# Mutating a minibinder against a histidine phosphatase family protein

The target is a histidine phosphatase family protein from a Saprospiraceae bacterium.

Target sequence: MIRLIVLSMLILAGMGCQPVQTETKDQGTQYFLVRHAEKGQDDPKDPSLTETGQARARLLADELSQAGIRAIYSTDYKRTRQTAQPLADRLGLTVQTYDAKRDLADFLKEVESNHSGEKVLIVGHSNTVPNMANILSGTESYQQFDDADYNHLIIVTGPQGKGIVTDLSIAPCPVDTMQ

Starting binder: QRRNYSGTKEDALYLIADVRKEGRREGKTKEEVMELFLERAKGIFSEEDIENALRYIRIVWQEQ

Co-folded model of the target and the binder:
Amino acid sequence: MIRLIVLSMLILAGMGCQPVQTETKDQGTQYFLVRHAEKGQDDPKDPSLTETGQARARLLADELSQAGIRAIYSTDYKRTRQTAQPLADRLGLTVQTYDAKRDLADFLKEVESNHSGEKVLIVGHSNTVPNMANILSGTESYQQFDDADYNHLIIVTGPQGKGIVTDLSIAPCPVDTMQ
Amino acid sequence: QRRNYSGTKEDALYLIADVRKEGRREGKTKEEVMELFLERAKGIFSEEDIENALRYIRIVWQEQ
Repeated sequence: MIRLIVLSMLILAGMGCQPVQTETKDQGTQYFLVRHAEKGQDDPKDPSLTETGQARARLLADELSQAGIRAIYSTDYKRTRQTAQPLADRLGLTVQTYDAKRDLADFLKEVESNHSGEKVLIVGHSNTVPNMANILSGTESYQQFDDADYNHLIIVTGPQGKGIVTDLSIAPCPVDTMQ
Repeated sequence: QRRNYSGTKEDALYLIADVRKEGRREGKTKEEVMELFLERAKGIFSEEDIENALRYIRIVWQEQ
């Protein structure tokens, strides 16, 4: 049984001189799913993020800047695009738009075909993010998020329909949440 | 220096951030960072939250 430590001989020629990776990589797209951050009341139809929401978007960028995200998707609303934008700027990526009303299973198939083996951030809404997580994992584990719940960072890895879910809380300010 | 962690799910993300920063600064491997997280989280966080955090570190840690 060959240990990963022995892999060091494959790196002796320096960075970028490694042969094709010998370790099995996940074959499917790895999905990072978040709801848009805290929205304001500046426009009743298309509100922008609050200052708290902008801080959360920057926190998201800080957390994911070294995760290897290769594509970023958002619905076409200020709150979702502004949630995605700090990470997109940091990585030099364009925020790609998807229709908020399209069939989510079809959308996820399209993402999979375009980003096989890559990590993708998708910014959505309190109803669509749980739905995507359920589609990707083949479960019904998630319900629509409460309106005040901006805390989920959901990661689904593995084959679509059988993905393994990792769910972390992105920290709001402790004063604001009393946690 | 180190945060006082109370074991909430949010505290887990803070601890993850702290150990990742330390690991990057000290040139630690992914496995060493996961071990560091476990050492600091044991007895404070639930087993489920620890498992989530370790999976997250494994997913997001980019070598080099």

All structures and binding outcomes here are computational estimates, and none has been measured.

## Round 1: asparagine 52 to glutamine

Asn52, in the binder's third helix, rests against target Thr166 and hydrogen-bonds to the target's Asp167 backbone. What does a longer amide do?

Prediction: The mutant ranks better and becomes the parent, the design on which further mutations are made. Gln52 keeps the same contacts. Elsewhere, binder Lys9 gains target Leu168 and the Asp167 backbone, binder Gln1 reaches target Met178, and binder Ile59 loses its bond to target Lys119. The extra length may let the binder settle differently.

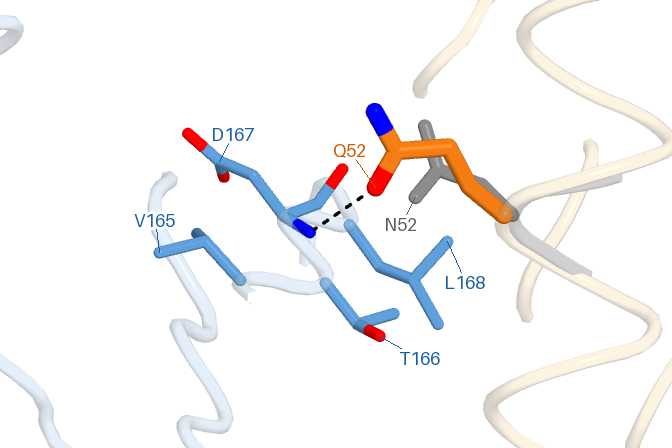
Asparagine 52 (gray) to glutamine (orange), with target Val165, Thr166, Asp167 and Leu168 in blue. Only one of the repeated predictions is pictured each time, with dashes for its possible hydrogen bonds; the description keeps to bonds found in a majority of the models.

## Round 2: tyrosine 14 to arginine

Tyr14, in the binder's first helix, lies against target Leu59, Ala171, Pro172 and Cys173 and hydrogen-bonds to the backbone there. Can arginine stand in?

Prediction: It ranks far worse, and the parent stays. The binder cannot be placed reliably. A flexible, charged chain probably replaces the ring poorly in this parent.

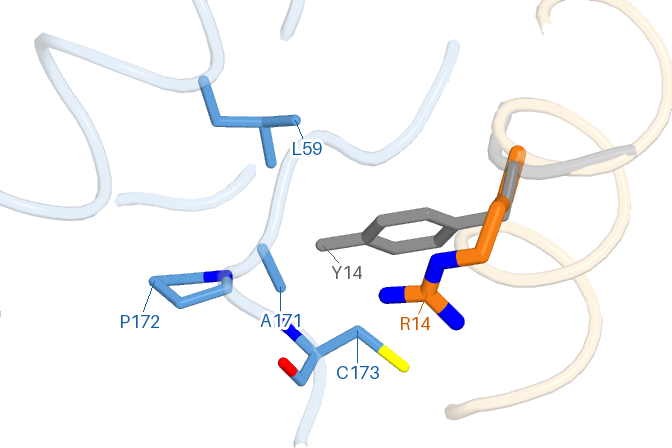
Tyrosine 14 to arginine, overlaid on the parent's pose beside target Leu59, Ala171, Pro172 and Cys173.

## Round 3: leucine 13 to phenylalanine, tyrosine 14 to arginine, tyrosine 56 to phenylalanine

In the first helix, binder Leu13 touches target Glu63 and Ile170, while Tyr14 covers the patch around target Pro172. Third-helix Tyr56 meets target Leu64, Leu153, Ile155 and Leu168. How does changing all three fare?

Prediction: The combination underperforms in silico and is dropped. Phe13 adds target Leu153, Leu168 and Ser169, but Arg14 has only a bond to the target's Pro172 backbone, and Phe56 loses target Leu64 and Leu153. The lost packing may outweigh the gain.

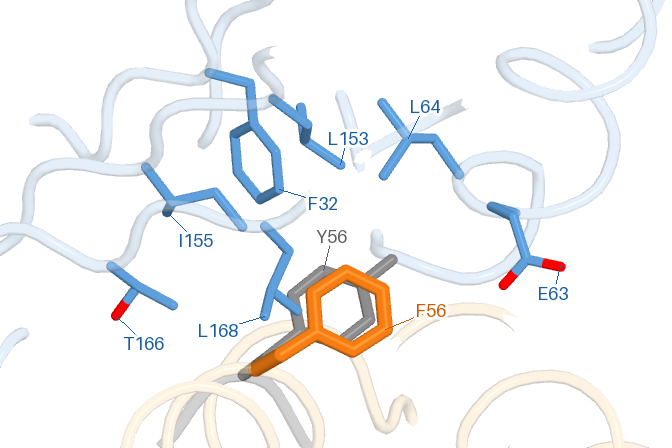
Tyrosine 56 to phenylalanine among target residues including Leu64, Leu153, Ile155 and Leu168.

## Round 4: leucine 13 to phenylalanine, tyrosine 56 to phenylalanine

Binder Leu13 again starts beside target Glu63 and Ile170, and Tyr56 on the target's hydrophobic patch. What if both change while Tyr14 stays?

Prediction: The pair is far inferior by the score and is discarded. Phe13 adds target Leu59 and Leu168, while Phe56 loses target Leu64. Since the version with Arg14 suffers less, neighboring rings at 13 and 14 may be hard to accommodate together.

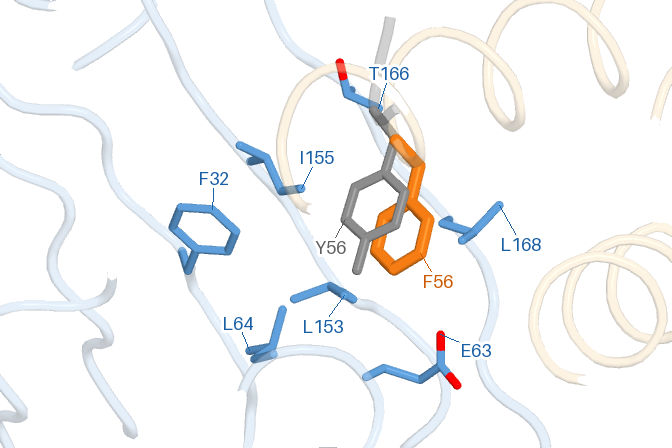
Tyrosine 56 to phenylalanine, with target Phe32, Leu153, Ile155 and Leu168 among the residues drawn.

## Round 5: tyrosine 14 to threonine

Binder Tyr14 offers a ring and a hydroxyl to the target stretch from Ala171 to Cys173. Is a small hydroxyl-bearing residue enough?

Prediction: Threonine is predicted to bind far worse, so Tyr14 stays. No trustworthy complex emerges. As in round 2, this parent seems to depend on the ring.

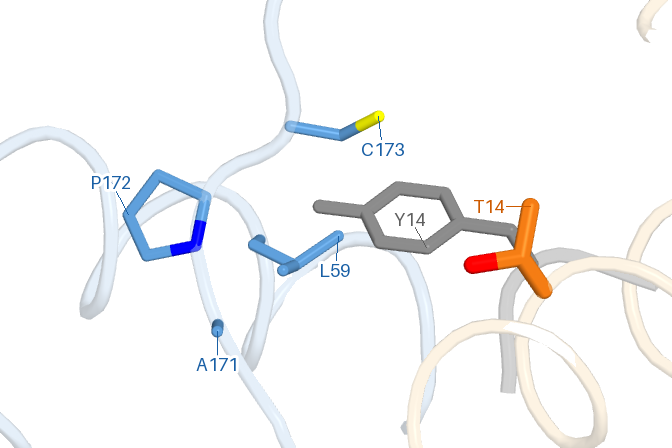
Tyrosine 14 to threonine, overlaid on the parent's pose beside target Leu59, Ala171, Pro172 and Cys173.

## Round 6: isoleucine 16 to leucine

Ile16, in the binder's first helix, only grazes target Leu168. Does swapping it for its isomer matter?

Prediction: The mutation is predicted to be very harmful and is not kept. The binder's placement becomes uncertain, which so slight a contact does not explain.

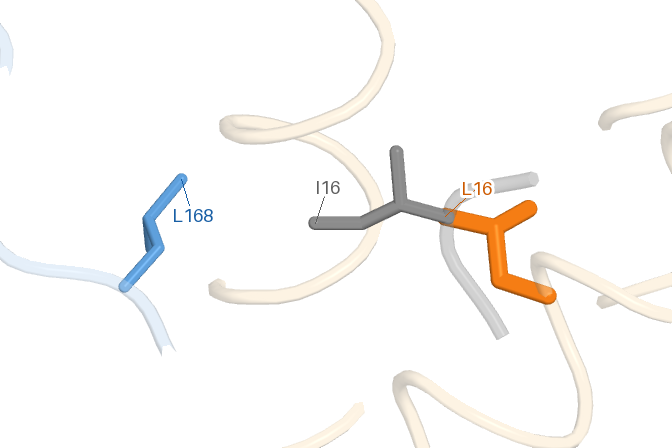
Isoleucine 16 to leucine near target Leu168.

## Round 7: tyrosine 56 to phenylalanine

Binder Tyr56 sits on target Leu64, Leu153, Ile155 and Leu168. What follows from removing only its hydroxyl?

Prediction: The ranking is about the same, and the parent stands. Phe56 retains these partners except Leu153, suggesting that the ring does most of the work on this nonpolar surface.

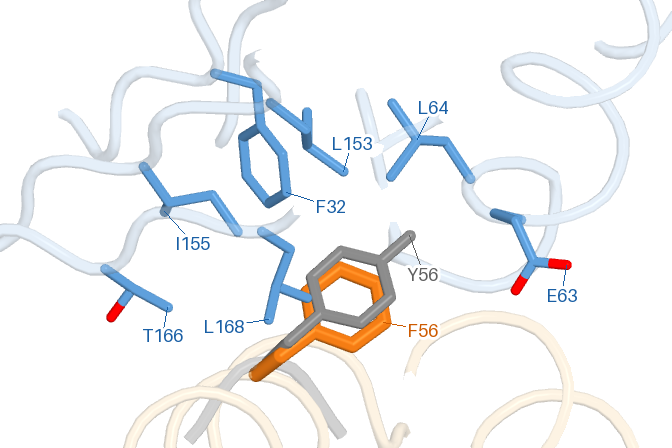
Tyrosine 56 to phenylalanine, with nearby target residues including Leu64, Leu153, Ile155 and Leu168.

## Round 8: isoleucine 16 to valine

Binder Ile16 lies at the very edge of target Leu168. How does a shorter side chain do?

Prediction: Valine is predicted to be harmless but no improvement, so Ile16 remains. Val16 makes no lasting target contact. Unlike leucine, valine shares isoleucine's branching at the beta carbon, so shape within the binder may be what counts.

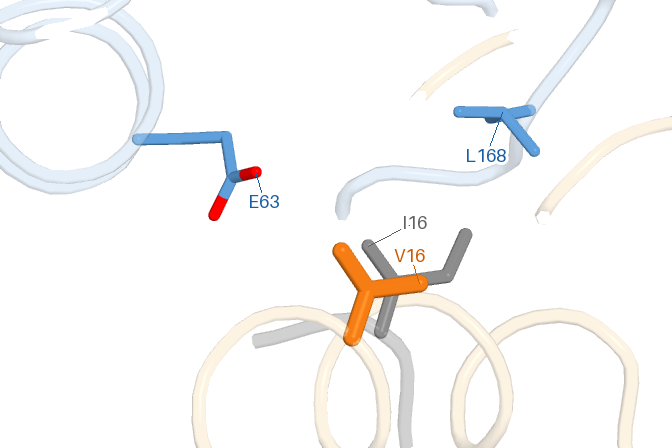
Isoleucine 16 to valine, with target Glu63 and Leu168.

## Round 9: isoleucine 16 to leucine, alanine 17 to threonine

In the first helix, binder Ile16 and Ala17 just brush target Leu168 and Glu63, respectively. What happens when leucine arrives with a polar neighbor?

Prediction: The pair ranks worse and is set aside. Thr17 hydrogen-bonds to target Glu63, Leu16 has no steady partner, and binder Lys9 loses target Asp167 and Leu168. Threonine appears to soften the penalty of Leu16, perhaps through its new bond.

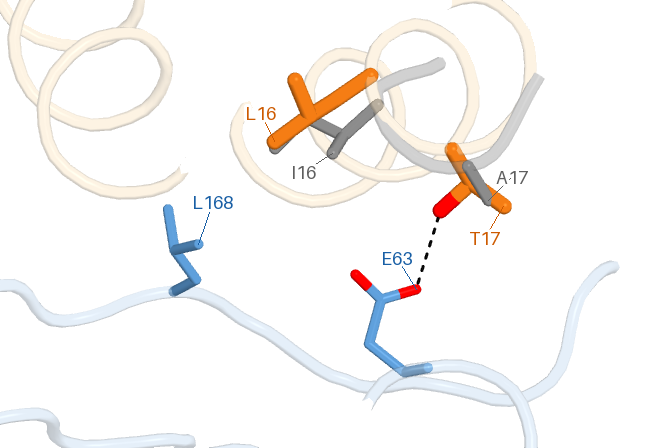
Alanine 17 to threonine and isoleucine 16 to leucine, with target Glu63 and Leu168.

## Round 10: arginine 3 to lysine, glutamine 52 to lysine

Arg3, in a binder loop, touches target Asp176. Binder Gln52 meets target Thr166 and bonds to the Asp167 backbone. Can lysine serve in both places?

Prediction: This design underperforms badly in silico, leaving the parent in place. It has no dependable binding pose. Losing the amide at 52 is a plausible cause, but neither mutation is tested alone.

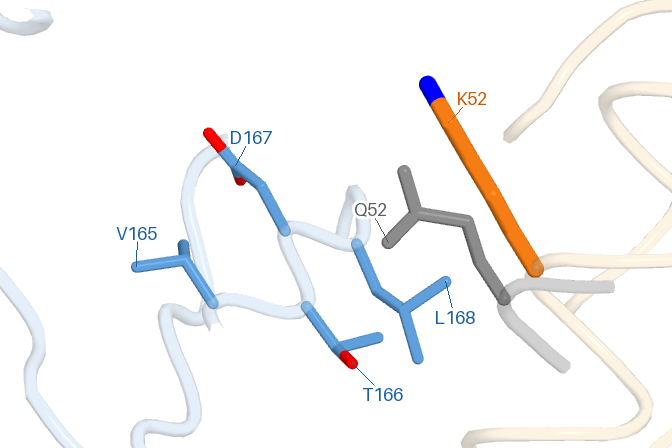
Glutamine 52 to lysine beside target Val165, Thr166, Asp167 and Leu168.

## Round 11: alanine 17 to serine, arginine 55 to asparagine

Binder Ala17 skims target Glu63. Third-helix Arg55 leans on target Ile164 and hydrogen-bonds to target Thr166 and the Val165 backbone. What do two small polar residues change?

Prediction: The design ranks roughly level with the parent, which is retained. Ser17 still hardly reaches Glu63, and Asn55 simply rests against Thr166. The arginine's hydrogen bonds seem dispensable here.

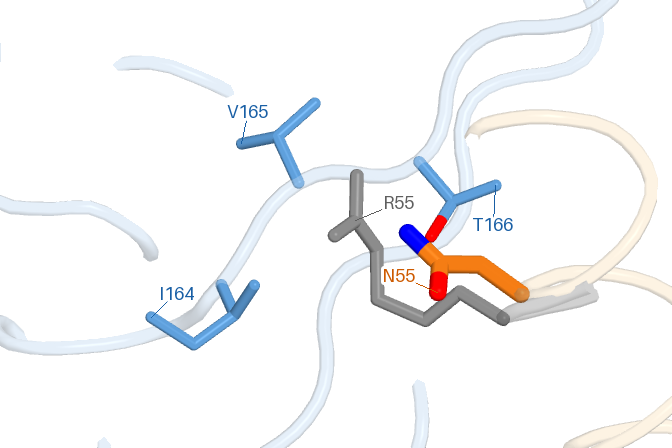
Arginine 55 to asparagine beside target Ile164, Val165 and Thr166.

## Round 12: glutamate 10 to isoleucine, glutamine 52 to leucine, glutamine 62 to serine

On the binder, first-helix Glu10 touches target Ser169 and Ala171, Gln52 bonds to the target's Asp167 backbone, and loop residue Gln62 meets target Ala67 and Gly68. How does a more hydrophobic set fare?

Prediction: It is predicted to bind far worse and is abandoned. No convincing pose is found. Isoleucine and leucine side chains cannot hydrogen-bond to the target strand, which may contribute, though the three effects cannot be separated.

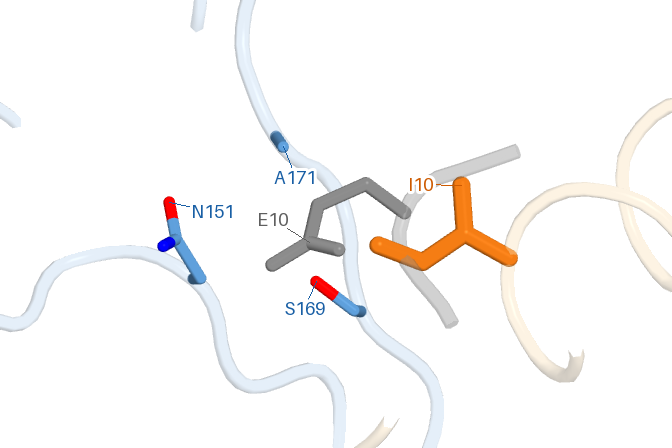
Glutamate 10 to isoleucine, with target Asn151, Ser169 and Ala171.

## Round 13: leucine 13 to phenylalanine, tyrosine 14 to arginine, arginine 55 to asparagine

Binder Leu13 contacts target Glu63 and Ile170, Tyr14 the patch around target Pro172, and Arg55 target Ile164 through Thr166. What do these familiar mutations do together?

Prediction: The trio outperforms the parent in silico and replaces it. Phe13 adds target Leu168, Arg14 has no stable contact, and Asn55 touches target Thr166. Binder Glu10 and Arg24 gain hydrogen bonds to target Ser169 and Gln66, respectively. A ring at 13 may make the ring at 14 unnecessary, but the credit belongs to the combination.

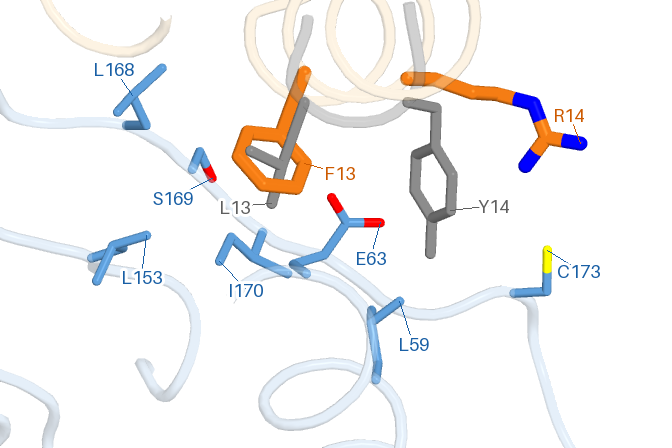
Leucine 13 to phenylalanine and tyrosine 14 to arginine, with target residues including Glu63, Leu168 and Ile170.

## Round 14: aspartate 18 to glutamate, asparagine 55 to arginine

Binder Asp18, in the first helix, has no regular target partner, and Asn55 touches target Thr166. What comes of lengthening the acid and restoring arginine?

Prediction: The result is inferior by the score, so neither mutation is kept. Arg55 recovers its earlier contacts, Glu18 makes none, and binder Tyr56 loses target Leu153. The contacts do not clearly explain the decline, and added hydrogen bonds evidently guarantee no gain.

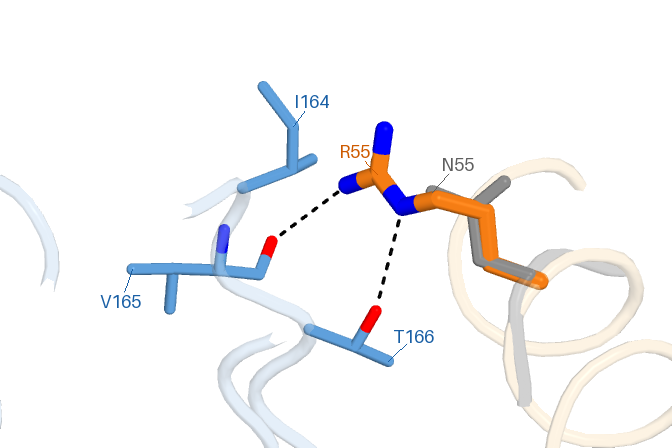
Asparagine 55 to arginine beside target Ile164, Val165 and Thr166.

## Round 15: arginine 14 to lysine, tyrosine 56 to phenylalanine

Binder Arg14 holds no persistent contact, while Tyr56 lies on target Leu153, Ile155 and Leu168. How do two conservative swaps compare with this parent?

Prediction: The pair is predicted to bind better and gives the new parent. Lys14 also lacks a steady partner, and Phe56 adds target Leu64. Without its hydroxyl, the ring may fit this nonpolar patch more closely. However, that mutation alone is neutral in round 7, so Lys14 or the changed background may matter.

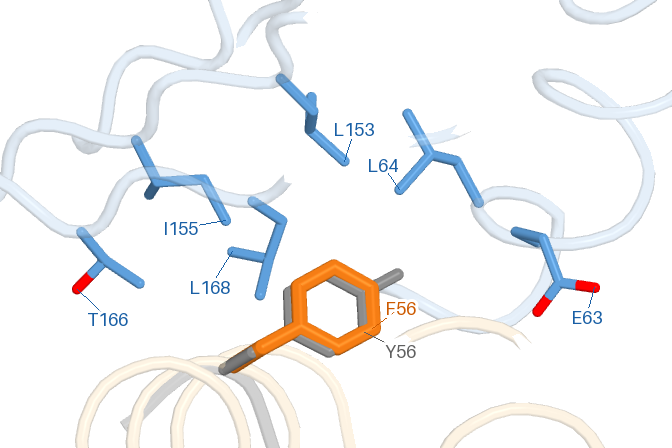
Tyrosine 56 to phenylalanine amid target Glu63, Leu64, Leu153, Ile155, Thr166 and Leu168.

## Round 16: lysine 9 to isoleucine, phenylalanine 56 to tyrosine

Binder Lys9, in the first helix, touches target Ser169, and Phe56 covers the hydrophobic patch. What if the charge goes and the hydroxyl returns?

Prediction: The design ranks far worse, and the parent is unchanged. The complex cannot be modelled with confidence. Earlier parents tolerate Tyr56, which casts suspicion on Ile9 without isolating it.

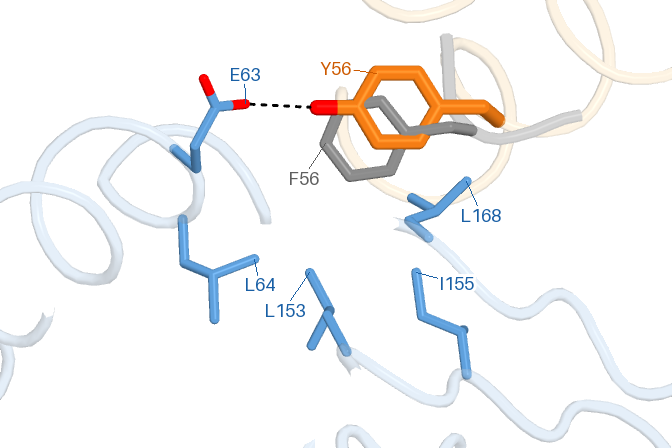
Phenylalanine 56 to tyrosine, with target Glu63, Leu64, Leu153, Ile155 and Leu168.

## Round 17: glutamate 10 to isoleucine, arginine 20 to lysine, alanine 53 to methionine

Binder Glu10 hydrogen-bonds to target Asn151 and Ser169. First-helix Arg20 forms a salt bridge with target Glu63 and bonds to its backbone, while third-helix Ala53 grazes target Leu168. What does replacing all three do?

Prediction: The set is predicted to be very harmful and is rejected. The binder shifts: Ile10 has no steady contact, Lys20 scarcely reaches Glu63, and Met53 still only grazes Leu168. Binder Arg24 also loses target Gln66. The missing polar links probably contribute, though no single mutation can be blamed.

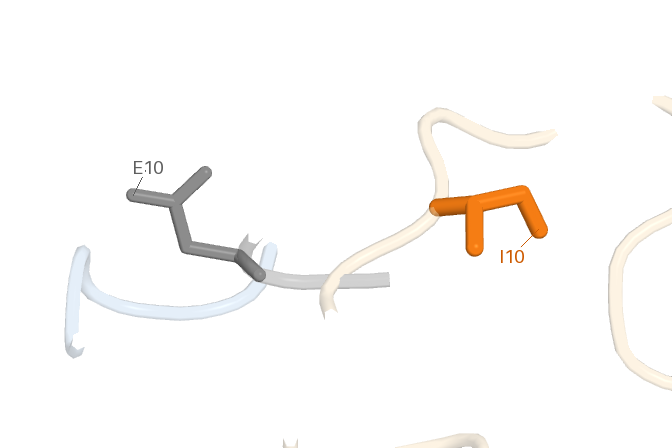
Glutamate 10 to isoleucine, with the parent overlaid on the variant's pose and no target residues drawn.

## The final design and what the target wants

The best design comes from round 15 and ranks far better than the start, with a confidently predicted interface. It carries leucine 13 to phenylalanine, tyrosine 14 to lysine, asparagine 52 to glutamine, arginine 55 to asparagine and tyrosine 56 to phenylalanine.

Final binder: QRRNYSGTKEDAFKLIADVRKEGRREGKTKEEVMELFLERAKGIFSEEDIEQALNFIRIVWQEQ

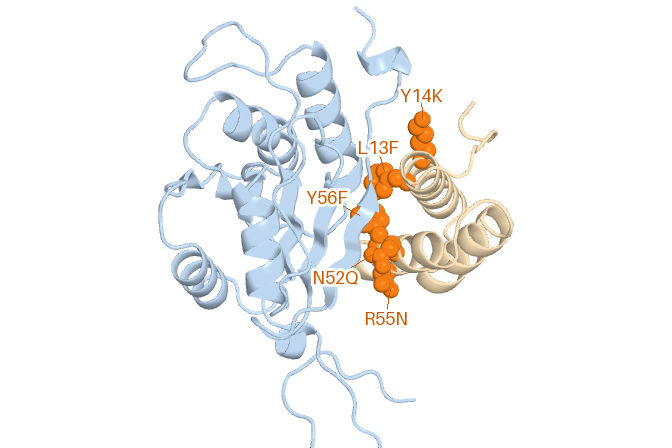
The final complex, with the target pale blue, the binder pale orange and side chains that differ from the start as orange spheres.

The predictions favor a nonpolar center. Binder Phe13 lies on target Glu63, Leu168 and Ile170, and binder Phe56 on target Leu64, Leu153, Ile155 and Leu168. Binder Ile59 and Val60, never varied, extend this surface to target Phe32.

Around that center, they favor polar side chains: binder Gln52 at the target's Asp167 backbone, Glu10 at target Asn151 and Ser169, Arg20 at target Glu63, and Arg24 at target Gln66. Only Gln52 shows a benefit in isolation. Asparagine suffices at binder position 55.

The predictions disfavor leucine at binder position 16, and the removal of Tyr14 without supporting mutations such as Phe13 with Asn55. They also disfavor sets that put hydrophobic residues at 9, 10 or 52, or lysine at 20 or 52, although those mutations appear only in combination.